# Mutating a minibinder against ribosomal protein eS24

The target is small ribosomal subunit protein eS24 from Candidatus Bathyarchaeota archaeon.

Target sequence: MSVLKCQVMNERVNPLLGRREVEFIVHHKNAGTPSRYSIREYFSLNFNVPLEQVYVYSIDTRFGCGISRGIVHIYDTNDVAAKIVPTHIKIRNLKPDERKKYIEEIKRKNFKGKKS

Starting binder sequence: SLELEELFRLVILFVIEHEDEFGEDFVHEAFRLLEEISDRVLENGYFDPDKFESIVRELASEAKDGEEFFEIVMRILEEILQQ

Computed backbone of the complex, before any changes:
């Protein structure tokens, strides 16, 4: 996959929560479903928004079609994103290596509390 | 409306400013509530404030008031600005 291209199907501006809510499609015939992180990078670049303000909330692949549909949220500021975005979404949006490290760091904090 | 945006901003700021006092679970549930309110408002412009009052009162109770969860989410966003 040399170049990822997402087609915006619908966009809702949510000024109450300071974000854009984008429904997209990506075609990937004869290739696997793109990772959430790669889609995140695409929207960060194409909307000229820092990566930490972009979160892929869902991605669903139609069986046998090579088409994935999803939802991405793009925030106006990092402060709001950091507080509103649930932890499980933040984790899903990390690179695999970073996600692994994050999970192990959280496990270590939980075990530390147990041992004491 | 701009007025509703301002009310949301005040509640968001209140929740963020009081995270240390009320805990992360309160913050998470408060934002989940605000997300649902925003969805209903943005989808059809109509909102039934009574539908959420019990949820707000529950959150207020868990925060031991939270200035009775910011005065029942600013009297449910001033009854969604007089719909």
């Amino acid at each position: 996959m040399s170049v990822l291209k997402c087609q915006v199907m619908n966009e809702r501006v949510n000024p109450l929560l300071g974000r854009r809510e984008v429904e997209f499609i990506v075609h990937h015939k004869n290739a696997g479903t793109p990772s959430r992180y790669s889609i995140r990078e695409y929207f960060s670049l194409n909307f000229n928004v820092p990566l930490e303000q972009v979160y892929v909330y869902s991605i669903d692949t139609r069986f046998g079609c090579g088409i994935s549909r999803g939802i991405v949220h793009i925030y106006d500021t990092n402060d709001v994103a950091a507080k509103i975005v649930p932890t499980h979404i933040k984790i899903r949006n990390l690179k695999p290596d970073e996600r692994k490290k994050y999970i192990e760091e959280i496990k270590r904090k939980n075990f530390k509390g147990k041992k004491s | 409306s701009l007025e509703l945006e301002e009310l949301f901003r005040l509640v968001i700021l209140f929740v963020i400013e009081h995270e240390d006092e009320f805990g992360e679970d309160f913050v998470h549930e408060a934002f989940r509530l605000l997300e649902e309110i925003s969805d209903r408002v943005l989808e059809n412009g109509y909102f039934d404030p009574d539908k959420f009052e019990s949820i707000v009162r529950e959150l207020a109770s868990e925060a031991k008031d939270g200035e009775e969860f910011f005065e029942i989410v600013m009297r449910i966003l001033e009854e969604i600005l007089q719909q």

All structures and changes in binding described here are computer predictions, not laboratory measurements.

## Design 1: p.Ser38Thr

Ser38, in binder helix 2, hydrogen-bonds to target Asn14 and rests against target Leu16 and Leu17. Threonine keeps the hydroxyl and adds a methyl group.

Predicted binding is far weaker than for the starting design, which is retained. No reliable bound arrangement emerges, so the cause is uncertain, but the branch may crowd the leucines or misdirect the hydroxyl.

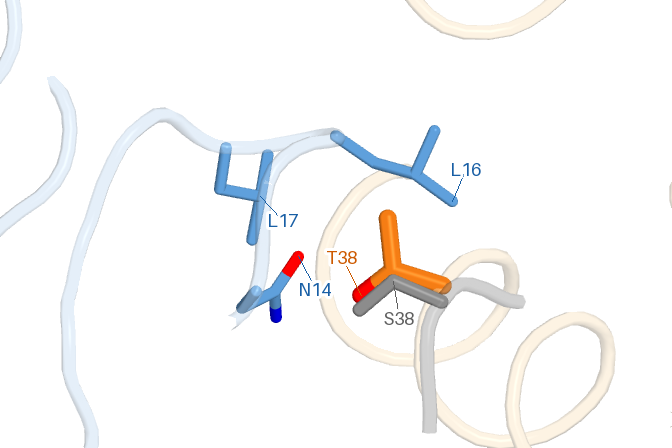
The p.Ser38Thr site, with the old side chain in gray, the new one in orange, and target Asn14, Leu16 and Leu17 in blue. These views use one predicted model apiece and draw its polar contacts as dashes; some don't hold up in repeat predictions, and the text doesn't count them.

## Design 2: p.Ser38Tyr

The same serine, between the target's Asn14 and leucines, becomes tyrosine, which carries its hydroxyl on an aromatic ring.

Predicted affinity falls sharply from the start, and the binder cannot be placed with confidence. The ring probably needs more room than this site offers.

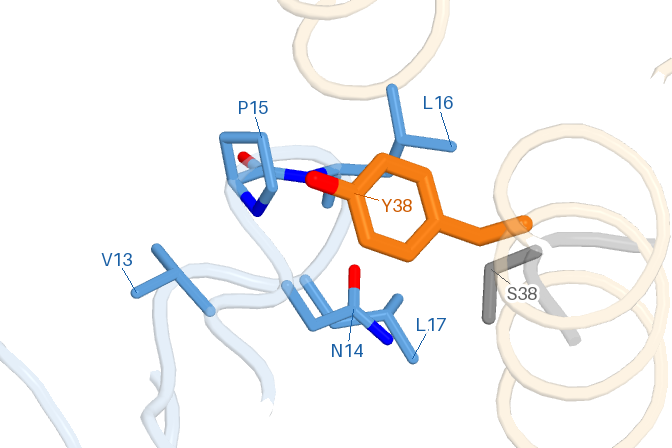
The p.Ser38Tyr variant laid onto the earlier pose, beside target residues Val13 through Leu17.

## Design 3: p.Ser38Asn

Asparagine replaces binder Ser38, offering an amide where the hydroxyl meets target Asn14.

The result is much weaker predicted binding, with no dependable picture of the contacts. Hydrogen-bonding ability alone seems insufficient: the polar group probably also needs serine's size and reach.

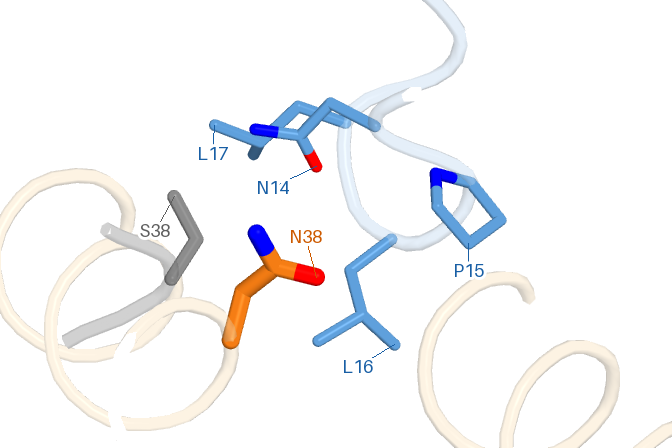
The p.Ser38Asn site with target Asn14, Pro15, Leu16 and Leu17.

## Design 4: p.Ser38Leu and p.Leu42Glu

Binder Ser38 becomes a nonpolar leucine. One helical turn along, Leu42, which lies against target Arg12 and Asn14, becomes glutamate.

Predicted affinity falls steeply, and the starting design stays. The complex is too uncertain to interpret. Leucine cannot make serine's hydrogen bond, and glutamate offers less nonpolar surface for packing, but their effects cannot be separated.

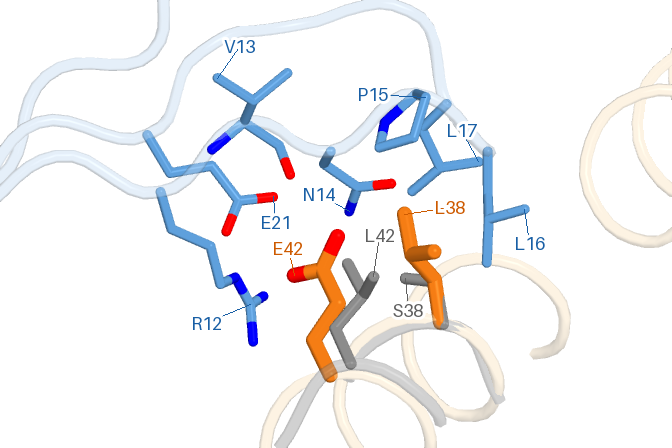
Mutations p.Ser38Leu and p.Leu42Glu laid onto the earlier pose, near target Arg12, Asn14, Leu16 and Leu17.

## Design 5: p.Phe8Leu

Phe8, in binder helix 1, presses against target Leu16 and Leu17. Leucine is also hydrophobic, but smaller.

This mutation makes predicted binding far weaker and leaves the binder without a convincing placement. Covering the target's leucine pair may require the broad face of the ring.

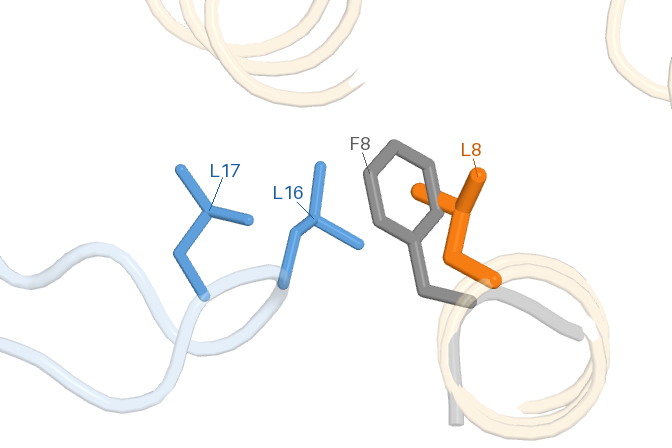
The p.Phe8Leu site with target Leu16 and Leu17.

## Design 6: p.Phe31His

Phe31, in binder helix 2, contacts target Lys83 and Ile84. Histidine substitutes a smaller, more polar ring.

Against the starting design, predicted affinity falls a long way, and no trustworthy complex results. Isoleucine and the hydrocarbon stem of lysine present a greasy surface that probably suits phenylalanine better.

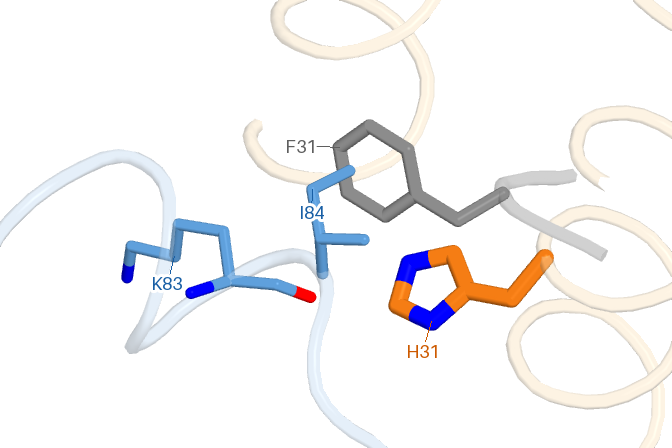
The p.Phe31His site with target Lys83 and Ile84.

## Design 7: p.His28Gln

His28, in binder helix 2, has no consistent contact with the target. It becomes glutamine, a flexible, neutral hydrogen-bonding residue.

Predicted binding is stronger, making this the best design so far, and Gln28 is carried forward. It grazes target Thr87, while binder Leu42 gains contact with target Leu16. A flexible amide may fit this edge more easily than a ring, though so light a touch is only a partial explanation.

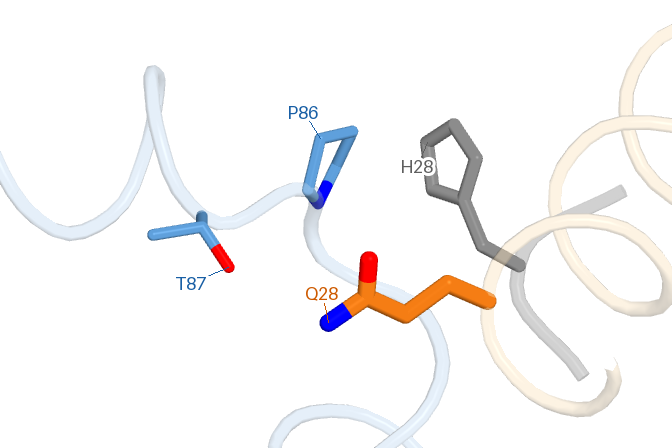
The p.His28Gln site with target Pro86 and Thr87.

## Design 8: p.Leu34Pro

Leu34, in binder helix 2, only brushes target Leu17. Here it becomes proline.

Compared with the Gln28 design, predicted binding is far weaker, and the binder's placement is unresolved. Proline lacks the backbone hydrogen needed within a helix, so it probably distorts the segment carrying binder Phe31, Glu35 and Ser38.

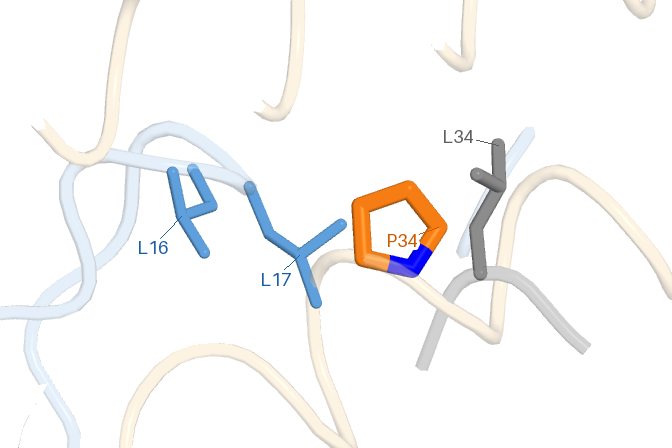
The p.Leu34Pro variant laid onto the earlier pose, beside target Leu16 and Leu17.

## Design 9: p.Glu19Asp and p.Glu35Arg

Glu19, in binder helix 1, forms a salt bridge with target Lys83. Glu35, in helix 2, pairs with target Arg19 and touches target Leu17. The mutations shorten the first side chain and reverse the charge of the second.

Predicted affinity falls heavily, with no clear bound arrangement, and neither mutation is kept. Binder Arg35 could repel target Arg19, and aspartate could fit poorly against the lysine; either or both may be responsible.

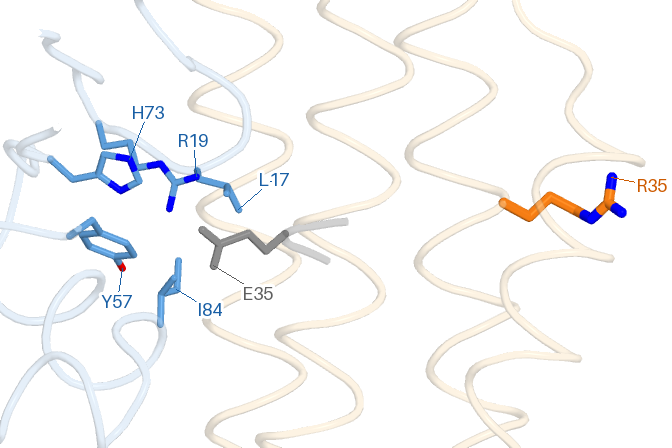
The p.Glu35Arg site laid onto the earlier pose, with target Leu17, Arg19, Tyr57, His73 and Ile84.

## Design 10: p.Ile12Ser and p.Ser38Gly

Ile12, in binder helix 1, lightly touches target Leu16 and Ile84 and becomes serine. Binder Ser38, the partner of target Asn14, becomes glycine.

The pair gives much weaker predicted binding and an ill-defined complex, so both are dropped. Serine removes nonpolar bulk at position 12, while glycine loses the hydroxyl at 38 and tends to loosen helices. Either could contribute.

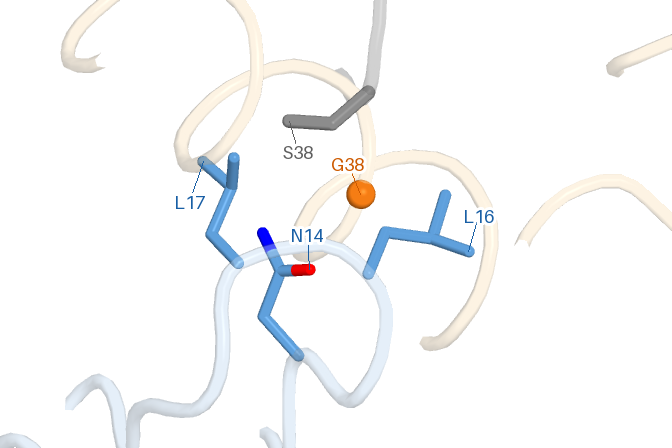
The p.Ser38Gly site laid onto the earlier pose, with target Asn14, Leu16 and Leu17.

## Design 11: p.Leu13Arg

Leu13, in binder helix 1, makes no lasting contact with the target. Arginine puts a long, positively charged side chain there.

Predicted affinity rises, and Arg13 joins Gln28 in the best design so far. The arginine also lacks a regular target partner, although binder Glu35 now packs against target Arg19 in addition to their salt bridge. The benefit may be indirect; the contacts do not show how it arises.

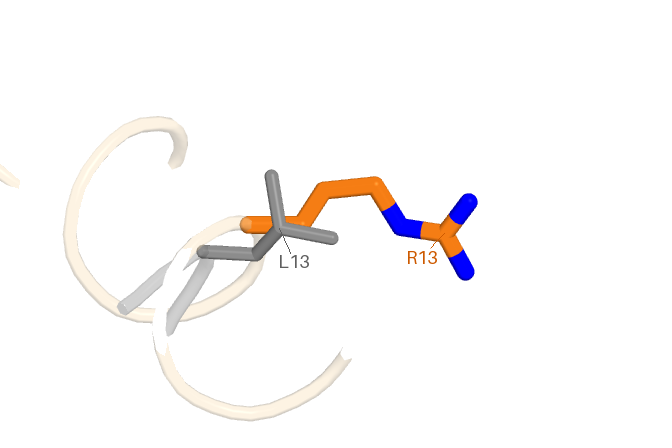
The p.Leu13Arg site, with no target residue close enough to draw.

## Design 12: p.Glu19Ser and p.Phe22Leu

In binder helix 1, serine replaces Glu19, the salt-bridge partner of target Lys83. Leucine replaces Phe22, which has no settled target contact.

Together they make predicted binding stronger, and both are carried forward. Binder Ser19 hydrogen-bonds to target Lys83 and nestles against it. Binder Ile12 gains packing with target Leu17, binder Ile16 reaches target Val80, and binder Glu24 hydrogen-bonds to target Thr87. Binder Leu42 loses its contact with target Leu16.

The smaller side chains may let the binder settle closer to the target's helix, offsetting the lost salt bridge. Neither mutation can be credited alone.

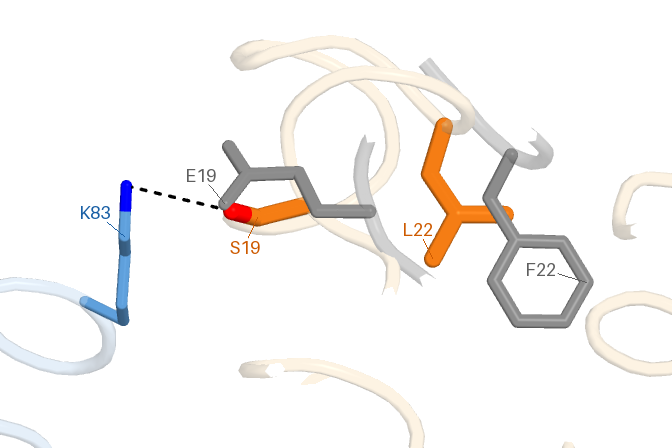
The p.Glu19Ser and p.Phe22Leu sites with target Lys83.

## Design 13: p.Glu53Val

Glu53, in binder helix 3, lies outside the interface. Valine removes its negative charge.

Predicted affinity is essentially unchanged, and the mutation is not kept. Valine finds no target partner either, which is consistent with a position that matters little for recognition.

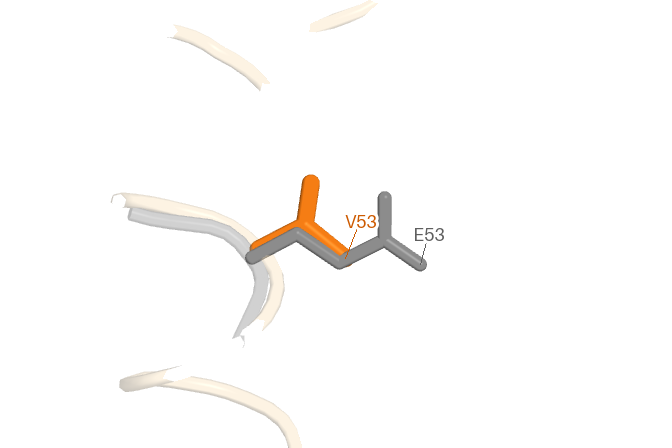
The p.Glu53Val site, with no target residue near enough to show.

## Design 14: p.Val11Leu and p.Ile72Gly

Val11, in binder helix 1, grows to leucine, while Ile72, in helix 4, shrinks to glycine. Neither original residue regularly touches the target.

Predicted binding is weaker than for the best design so far. The new residues also stay off the target, so direct contacts do not explain the loss. One or both may disturb packing among the binder's own helices.

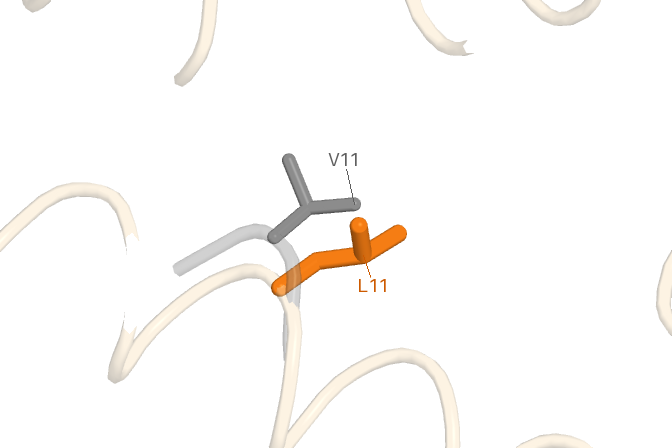
The p.Val11Leu site, with no target residue within drawing range.

## Design 15: p.Leu10Met and p.Arg40Met

Methionine replaces both Leu10 in binder helix 1 and Arg40 in helix 2, neither of which has a persistent target contact.

Predicted binding holds about level, and the pair is left behind. Neither methionine engages the target. Binder Glu43 gains a salt bridge with target Arg12, showing that an added contact need not raise predicted affinity.

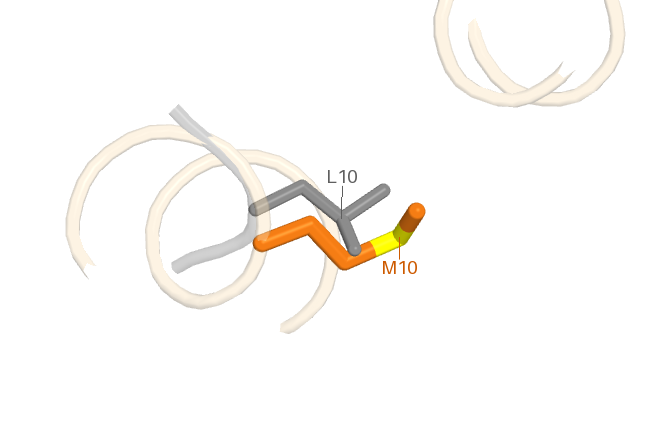
The p.Leu10Met site, with no target residue close enough to appear.

## Design 16: p.Arg13Trp

Binder Arg13, in helix 1 and without a regular target partner, becomes a bulky, uncharged tryptophan.

Predicted affinity falls greatly, so arginine stays. Trp13 makes no sustained target contact, yet packing disappears between binder Leu4, Ile12 and Ile16 and target Leu16, Leu17 and Val80, respectively. These losses all lie along helix 1, suggesting that the ring or the missing charge shifts how that helix sits.

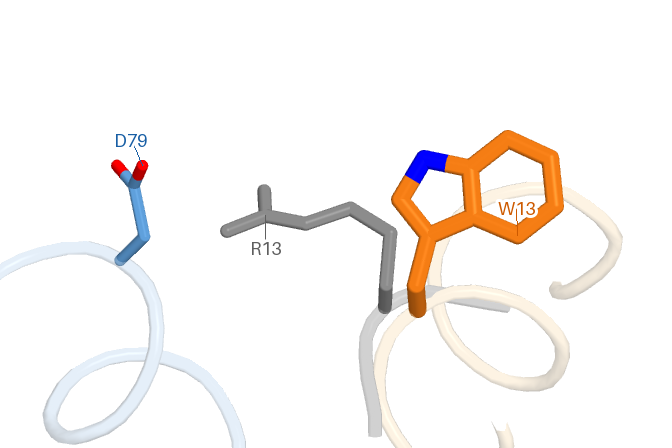
The p.Arg13Trp site with target Asp79.

## The final design: p.Leu13Arg, p.Glu19Ser, p.Phe22Leu and p.His28Gln

Design 12 is the best overall, with far stronger predicted binding than the start and a confidently modelled interface. In this complex, binder Gln28 hydrogen-bonds to the backbone of target Lys83.

Final binder sequence: SLELEELFRLVIRFVIEHSDELGEDFVQEAFRLLEEISDRVLENGYFDPDKFESIVRELASEAKDGEEFFEIVMRILEEILQQ

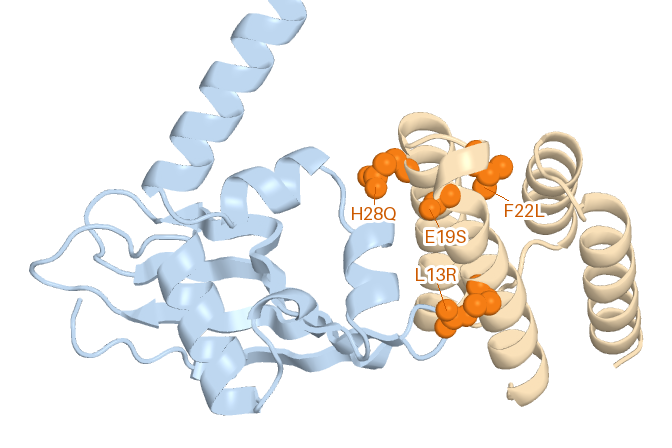
The whole final complex, with the target in pale blue, the binder in pale orange, and side chains that differ from the start as orange spheres.

## What this target wants from a binder

The predictions favor nonpolar cover for two target patches. Around target Leu16 and Leu17, the binder supplies aromatic Phe8, supported by Leu4, Ile12 and Val41. At target Val80, Lys83 and Ile84, it supplies Ile16 and aromatic Phe31. Binder position 38 favors serine, whose small side chain fits beside the target's leucines while hydrogen-bonding to Asn14.

Around these patches, the binder's acidic Glu35 and Asp39 pair with target Arg19 and Arg12, and binder Leu42 lies against target Arg12 and Asn14. Near target Lys83, the favored binder residues are neutral and polar: Gln28, and Ser19 in combination with Leu22. Arginine is preferred at binder position 13, despite lacking a direct partner.

The predictions argue against enlarging binder Ser38, trading Phe8 or Phe31 for smaller side chains, and placing proline at 34 or tryptophan at 13. Less certainly, because these mutations come in pairs, they also discourage a positive charge at 35 and glycine within the binder's helices.